Nanobody recognition of a Streptomyces helicase associated domain protein

The target is a helicase associated domain-containing protein from Streptomyces erythrochromogenes, and the sequence used here may represent a single domain of it. The binder is a nanobody (VHH) of 124 residues. All structures and outcomes described below are model predictions, untested by experiment.

Target sequence: MNGRKRHLPRPPGETPAERRAALWDRNLGIAARYAAEHGHLHVPTGCIAEGLRLDAWLYRQRRAWRNGQLTPRQQAALTELGVAVEAPSASMQVPAAGDPG

Starting nanobody: QVQLVESGGSLVQPGGSLRLSCAASGRTVSSGTFGWFRQAPGKEREFVAAIISIGDRTNYADSAKGRFTLSRDNTKNTVYLQMNSLKPDDTAVYYCAAMRRLVNFRDEESYDYWGQGTQVTVSS

Modelled complex:
Amino acid sequence: MNGRKRHLPRPPGETPAERRAALWDRNLGIAARYAAEHGHLHVPTGCIAEGLRLDAWLYRQRRAWRNGQLTPRQQAALTELGVAVEAPSASMQVPAAGDPG
Amino acid sequence: QVQLVESGGSLVQPGGSLRLSCAASGRTVSSGTFGWFRQAPGKEREFVAAIISIGDRTNYADSAKGRFTLSRDNTKNTVYLQMNSLKPDDTAVYYCAAMRRLVNFRDEESYDYWGQGTQVTVSS
């Protein structure tokens, strides 16, 4: 145990799947707050919102969507925020995550 | 076909209150982004308030903060703008607008659907 570092214990009884779903919902909340604050979800490369690389998270959601890895609920939520899987068009493509590596 | 119909515009005295309604028809808009804009005589149409579906989060123009409250009733497919402490400067035609997915709710060009407007007049 690393003492007083920011290692918080898990809620009792939470499964790994429940934790992953909760983290996904938390990140969706960060995206929604960003959108409500700025009026849009055109996140600049490298953007960190509330500790989340929001640009990278959005990129990963588009990839997960294309790979059939999102539930219908997750797809609907992202669609509401303007995050959609698009046929590629260079001028309309959502920017990649902030790690352009 | 989506239609938005505003109602509730009226003549009121300064300090008064009004509630505007924006009823959607033609399809359900239980999701999506709704915005209110207003246009005073001789001025450009300006953003007033918006609500996004995720968490029903709202944003207000500075002129509206603390006085106006935007809410959504998904069972009636209706959005409400409660306007309190009205001032003569609030005199305008108020427009409801909607977009199916968020682009930029402050940008009137991002909205797909517009109502015809309802007149609010604040005069002593």

Residues are numbered sequentially along each chain, without an antibody numbering scheme. The target site comprises two helical stretches and the loops that follow them. One stretch contributes Leu28, Ala32, Arg33 and Ala35 to His38, leading into loop residues Gly39, His40 and Leu41. The other contributes Ala77, Thr79, Glu80 and Leu81, followed by loop residue Gly82. The starting nanobody meets this surface mainly through its CDR2 and CDR3 loops. Each design is made from the best design so far and compared with it.

1. With p.Ser53Leu in CDR2, the nanobody is predicted to bind far worse. Ser53 forms a hydrogen bond with target Glu80, whereas the leucine variant cannot be placed on the target with confidence. Leucine has no hydroxyl to offer and brings hydrocarbon bulk next to an acidic residue, either of which could explain the loss. Serine is retained.

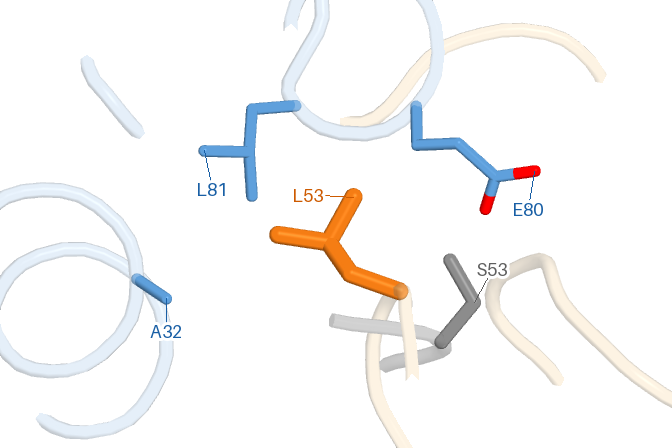
The p.Ser53Leu variant laid onto the earlier pose beside target Ala32, Glu80 and Leu81, with the old side chain in gray, the new one in orange and target residues in blue. Throughout, dashed lines are the polar contacts of just the one model drawn; a bond that most other predictions lack is treated as absent in the text.

2. The CDR3 mutation p.Arg101Asp underperforms by a wide margin in silico. Arg101 rests against target Gly82, and with aspartate no reliable binding arrangement emerges. The mutation shortens the side chain and reverses its charge in the neighborhood of target Glu80 and Glu86, so both lost reach and repulsion are plausible causes. It is discarded.

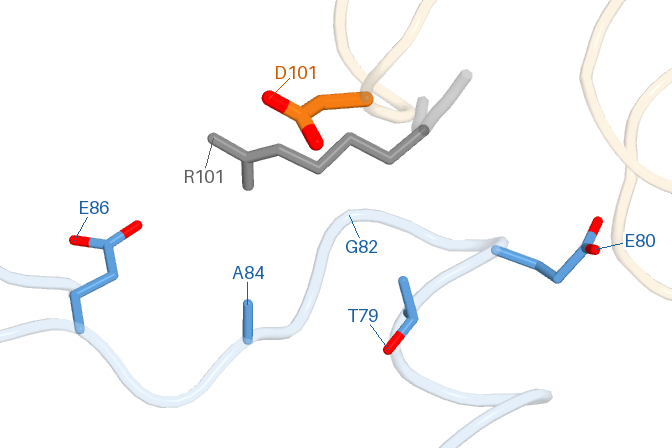
The p.Arg101Asp variant laid onto the earlier pose near target Thr79, Glu80, Gly82 and Glu86.

3. At the same position, p.Arg101Ser also ranks far worse. Again the arginine that lies against target Gly82 is removed, and the modelled complex becomes uncertain. Because serine is neutral, repulsion cannot account for both results. The likelier reading is that arginine supplies something useful, whether length, positive charge or both, and it stays.

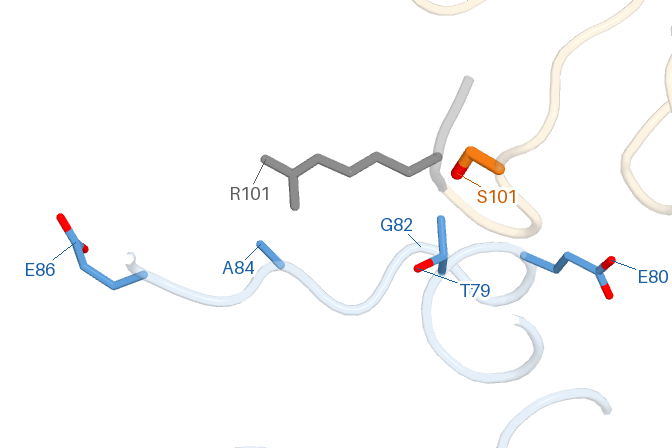
Position 101 in p.Arg101Ser, with target Thr79, Glu80, Gly82 and Glu86.

4. Predicted affinity falls steeply with p.Leu102Pro in CDR3. Leu102 has two roles: its side chain lies against target His40 and Leu81, and its backbone hydrogen bonds to that of target Glu80. The proline variant yields no dependable complex. Proline lacks both leucine's reach and an amide hydrogen, and it restricts the backbone, so it could disturb either role. Leucine is kept.

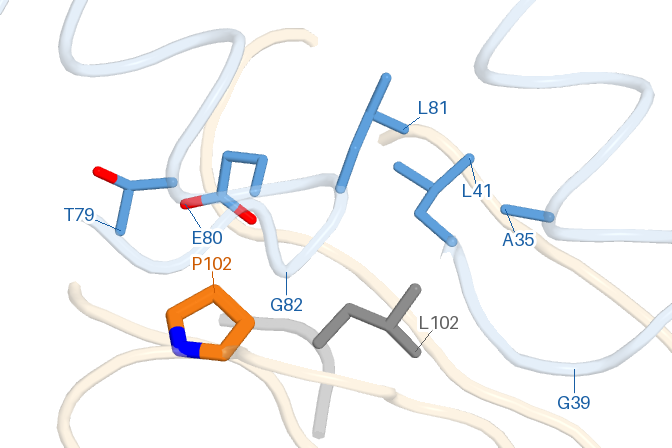
Position 102 in p.Leu102Pro, with target Ala35, Leu41, Glu80 and Leu81.

5. The more conservative p.Leu102Val likewise gives a much poorer predicted binder, with no well-defined position on the target. Valine keeps the hydrophobic character and the backbone amide, but it is shorter and branches closer to the main chain. Taken with proline, this suggests that the contact with target His40 and Leu81 depends on the length and shape of leucine. The starting design remains the best so far.

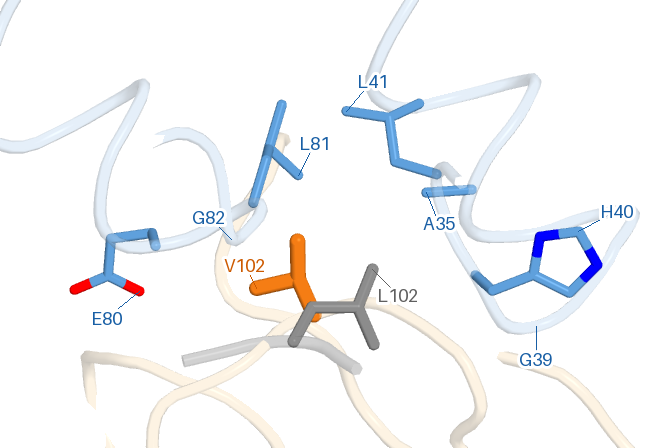
The p.Leu102Val variant laid onto the earlier pose among target Ala35, His40, Glu80 and Leu81.

6. A design combining p.Arg100Pro and p.Phe105Ile, both in CDR3, outperforms the starting nanobody in silico. Arg100 has no persistent target contact, and Pro100 only grazes target Glu80. Ile105 preserves what phenylalanine provides: packing against target Ala36 and Gly39, and a backbone hydrogen bond with Gly39. Elsewhere, binder Ile52 shifts from target Ala32 to Ala35, binder Arg57 leaves Ala36, and binder Asn104 leaves His40. Proline may stiffen the loop, or isoleucine may sit better on the small target residues, but the two effects cannot be separated. Both mutations are carried forward.

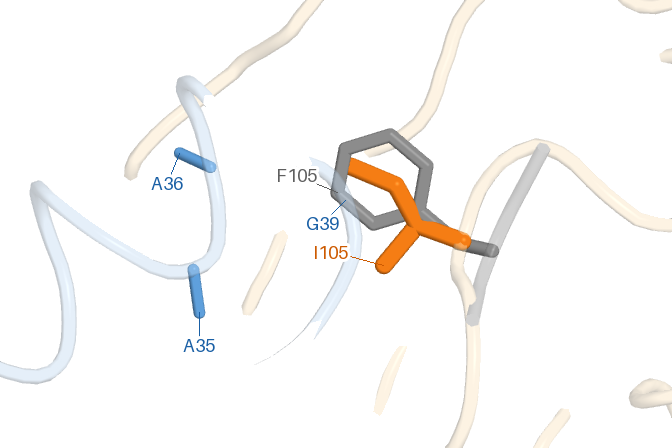
The p.Phe105Ile mutation beside target Ala35, Ala36 and Gly39.

7. The design carrying p.Ser53Lys ranks worse than the best design so far. Lysine replaces the serine hydrogen bond with packing and a salt bridge to the same target residue, Glu80. An ion pair is not automatically a gain, since it costs desolvation and immobilizes a flexible side chain. The leucine and lysine results together suggest that this position suits a small polar residue, and Ser53 remains.

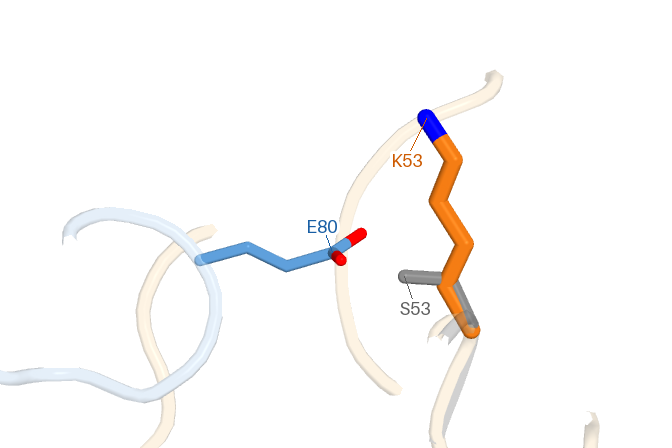
Position 53 in p.Ser53Lys, next to target Glu80.

8. Predicted affinity is essentially unchanged by p.Ile105Leu. Like isoleucine, leucine covers target Ala36 and Gly39 and keeps the backbone hydrogen bond with Gly39. The two side chains are isomers, and this patch appears indifferent to where the branch lies. With no advantage to the exchange, Ile105 is retained.

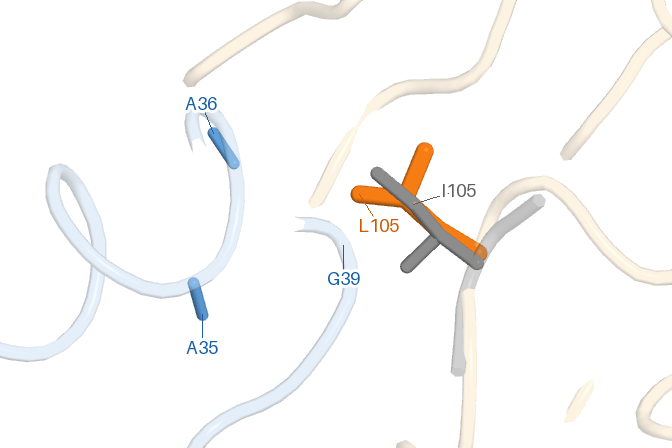
Position 105 in p.Ile105Leu, with target Ala35, Ala36 and Gly39.

9. Introducing p.Ile54Lys into CDR2 makes the nanobody a far poorer predicted binder. Ile54 bridges the two helical stretches of the target, touching Leu28 and Ala32 on one and Ala77, Glu80 and Leu81 on the other. With lysine, the binding mode is left unresolved. A charged group is probably costly in this largely nonpolar hollow, even with Glu80 nearby. The mutation is dropped.

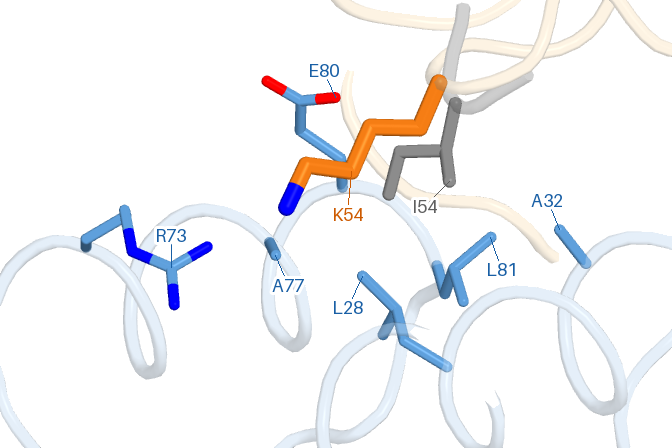
The p.Ile54Lys variant laid onto the earlier pose among target Leu28, Ala32, Ala77, Glu80 and Leu81.

10. With p.Ile105Thr, predicted affinity falls sharply, and no trustworthy complex is obtained. Threonine shares the branching of isoleucine but is smaller and carries a hydroxyl. It could in principle still make the backbone hydrogen bond with target Gly39, so the loss probably reflects poorer nonpolar cover of target Ala36 and Gly39. Isoleucine stays.

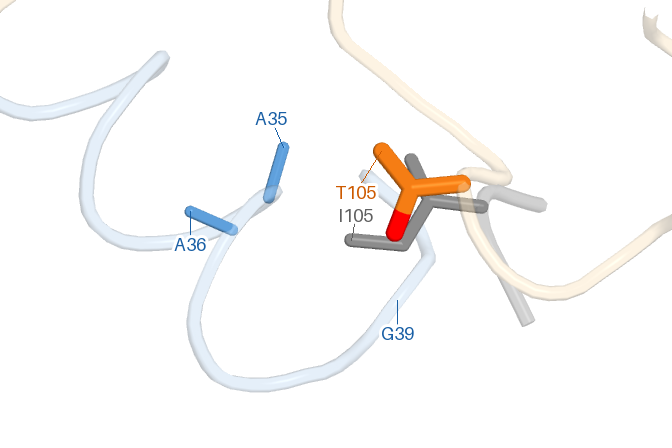
Position 105 in p.Ile105Thr, facing target Ala35, Ala36 and Gly39.

11. The CDR1 mutation p.Gly32Arg is predicted to bind much worse. In the best design so far, binder Gly32 only brushes target Glu80, and arginine finds no lasting partner in its place. Meanwhile binder Ile52 loses target Ala35 and Ala36 and returns to target Ala32. The direct contacts at position 32 explain little, but the shift suggests that a large side chain alters the loops or the way they sit on the target. Glycine is kept.

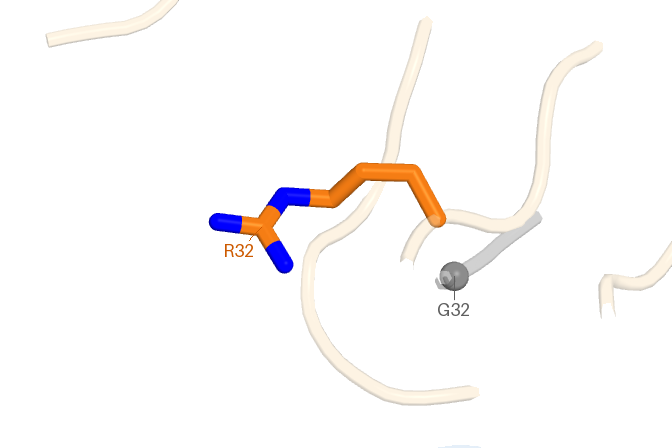
The p.Gly32Arg mutation, with the earlier binder laid onto the new pose and no target residue near enough to draw.

12. The design with p.Arg106Phe in CDR3 is a better predicted binder. Arg106 makes only glancing contact with target Glu37, whereas phenylalanine settles against target His38 and Gly39. A flat aromatic ring is well suited to a histidine and to the exposed backbone of a glycine, and it plausibly extends the patch already covered by binder Ile105. This becomes the best design so far, and Phe106 is carried forward.

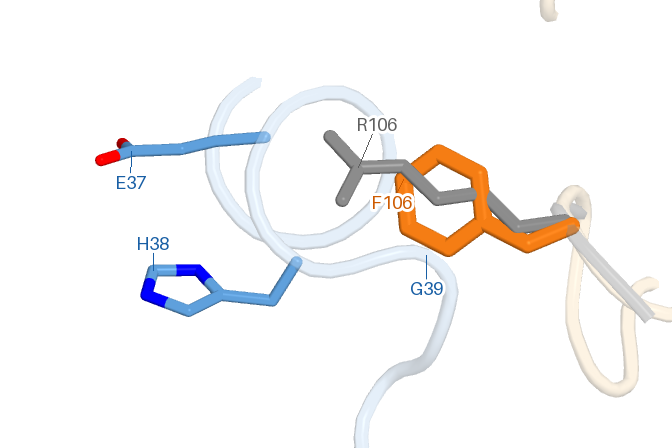
Position 106 in p.Arg106Phe, beside target Glu37, His38 and Gly39.

13. On this new background, p.Ile105Asp underperforms severely in silico. In place of isoleucine's packing on target Ala36 and Gly39, there is no convincing docked arrangement. A carboxylate would have to shed water against a surface that offers little compensation. The result agrees with that for threonine in pointing to a need for nonpolar bulk, and the mutation is not kept.

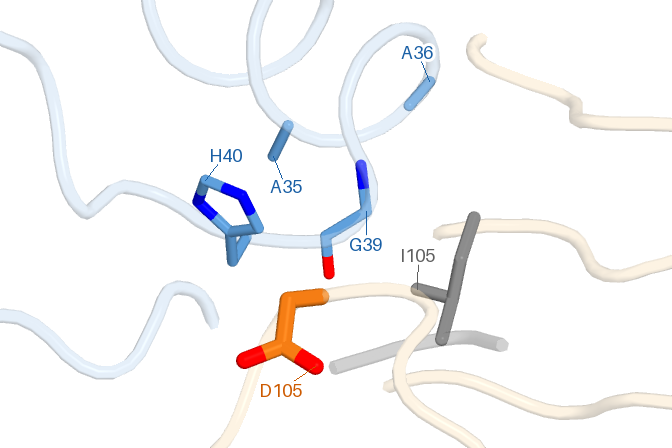
The p.Ile105Asp variant laid onto the earlier pose near target Ala35, Ala36, Gly39 and His40.

14. Revisited in the presence of Phe106, p.Ile105Leu ranks about level with the best design so far. The contacts with target Ala36 and Gly39, including the backbone hydrogen bond, are again preserved. The aromatic neighbor therefore seems to create no preference between the two isomers, and Ile105 remains.

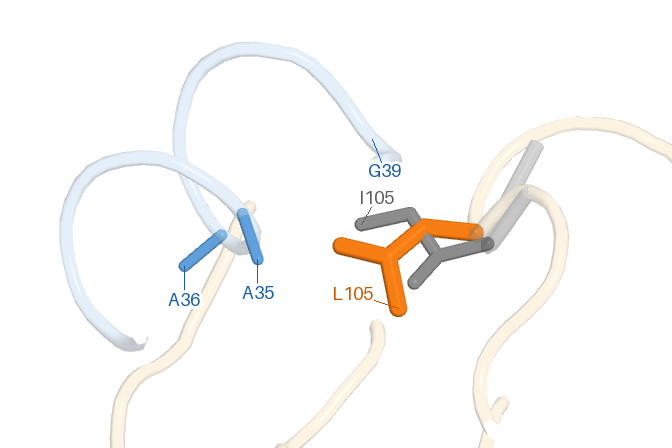
The p.Ile105Leu mutation in the Phe106 background, with target Ala35, Ala36 and Gly39.

15. Further along CDR3, p.Glu108Pro leaves predicted affinity about where it was. Neither glutamate nor proline makes sustained contact with the target. Removing a charge and constraining the backbone are apparently tolerated at this point outside the interface, but they bring no benefit, so Glu108 is retained.

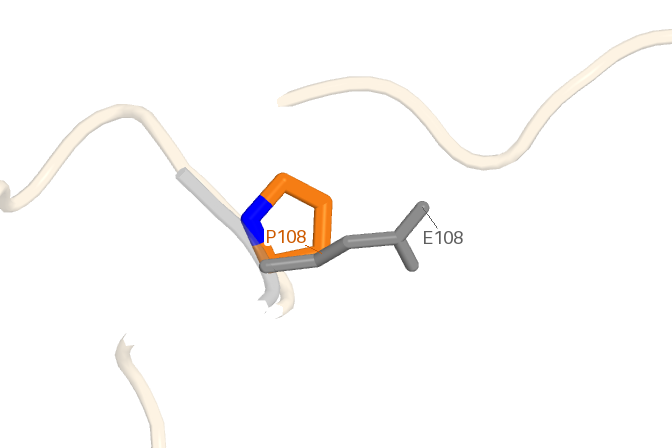
Position 108 in p.Glu108Pro, with no target residue close enough to be shown.

16. The design bearing p.Ile54Tyr ranks far worse. Here Ile54 touches target Leu28, Ala32, Ala77 and Leu81, while tyrosine lies against Ala77, Glu80 and Leu81 and gives up the first helical stretch. The effect spreads to CDR3, where binder Leu102 loses target His40 and binder Ile105 loses target Ala36. The ring seems too large for the hollow and may displace the whole nanobody. As with lysine, a compact aliphatic side chain appears to fit better, and Ile54 stays.

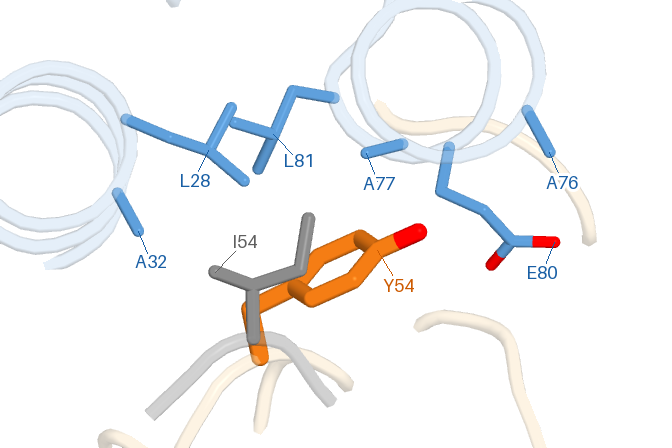
Position 54 in p.Ile54Tyr, among target Leu28, Ala32, Ala77, Glu80 and Leu81.

17. Predicted affinity rises with p.Arg57Pro in CDR2. Arg57 lies against target Ala32 and Arg33, which brings two positive charges close together. Proline keeps both contacts, adds one with target Ala36 and removes the like-charge pairing. Relief of repulsion and a snug fit against the alanines are likely contributors, and a stiffer loop may also help. The mutation is carried forward.

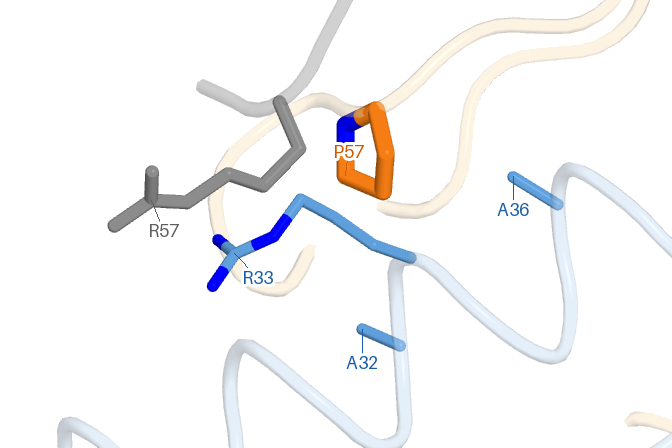
Position 57 in p.Arg57Pro, against target Ala32, Arg33 and Ala36.

The best design overall is that of paragraph 17, carrying p.Arg57Pro, p.Arg100Pro, p.Phe105Ile and p.Arg106Phe. It is predicted to bind far better than the starting nanobody, and its interface is modelled with confidence.

Final nanobody: QVQLVESGGSLVQPGGSLRLSCAASGRTVSSGTFGWFRQAPGKEREFVAAIISIGDPTNYADSAKGRFTLSRDNTKNTVYLQMNSLKPDDTAVYYCAAMPRLVNIFDEESYDYWGQGTQVTVSS

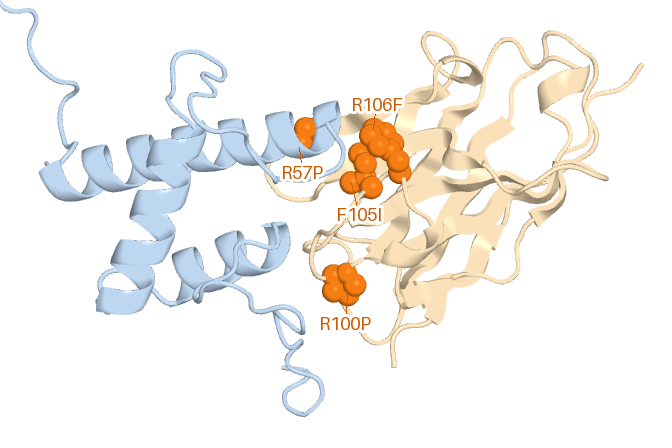
The whole final complex, with the target in pale blue, the binder in pale orange and the side chains that differ from the start as orange spheres.

For this target, the predictions favor well-fitted nonpolar side chains held in register by hydrogen bonds. Binder Ile54 spans the hollow between target Leu28, Ala32, Ala77 and Leu81, and binder Leu102 lies against target Ala35, His40 and Leu81. Neither accepts the replacements tried. Binder position 105 needs a sizeable hydrophobic residue over target Ala36 and Gly39, with isoleucine and leucine equivalent. An aromatic ring is favored at 106, against target His38 and Gly39, and a compact, uncharged proline at 57, beside target Arg33. Binder Ile52 adds cover of target Ala35 and Ala36.

Target Glu80 is the polar center of the modelled interface, forming hydrogen bonds with binder Ser53 and with the backbones of binder Gly32 and Leu102. Binder Asn59 and Ile105 bond to the backbones of target Ala36 and Gly39, respectively. Binder Arg101, which finally rests on target Thr79, is best kept, while the separate value of Pro100 is unknown. The predictions argue against large side chains at binder positions 32 and 53, charge or aromatic bulk at 54, short residues at 101 and 102, small polar or acidic ones at 105, and a positive charge facing target Arg33.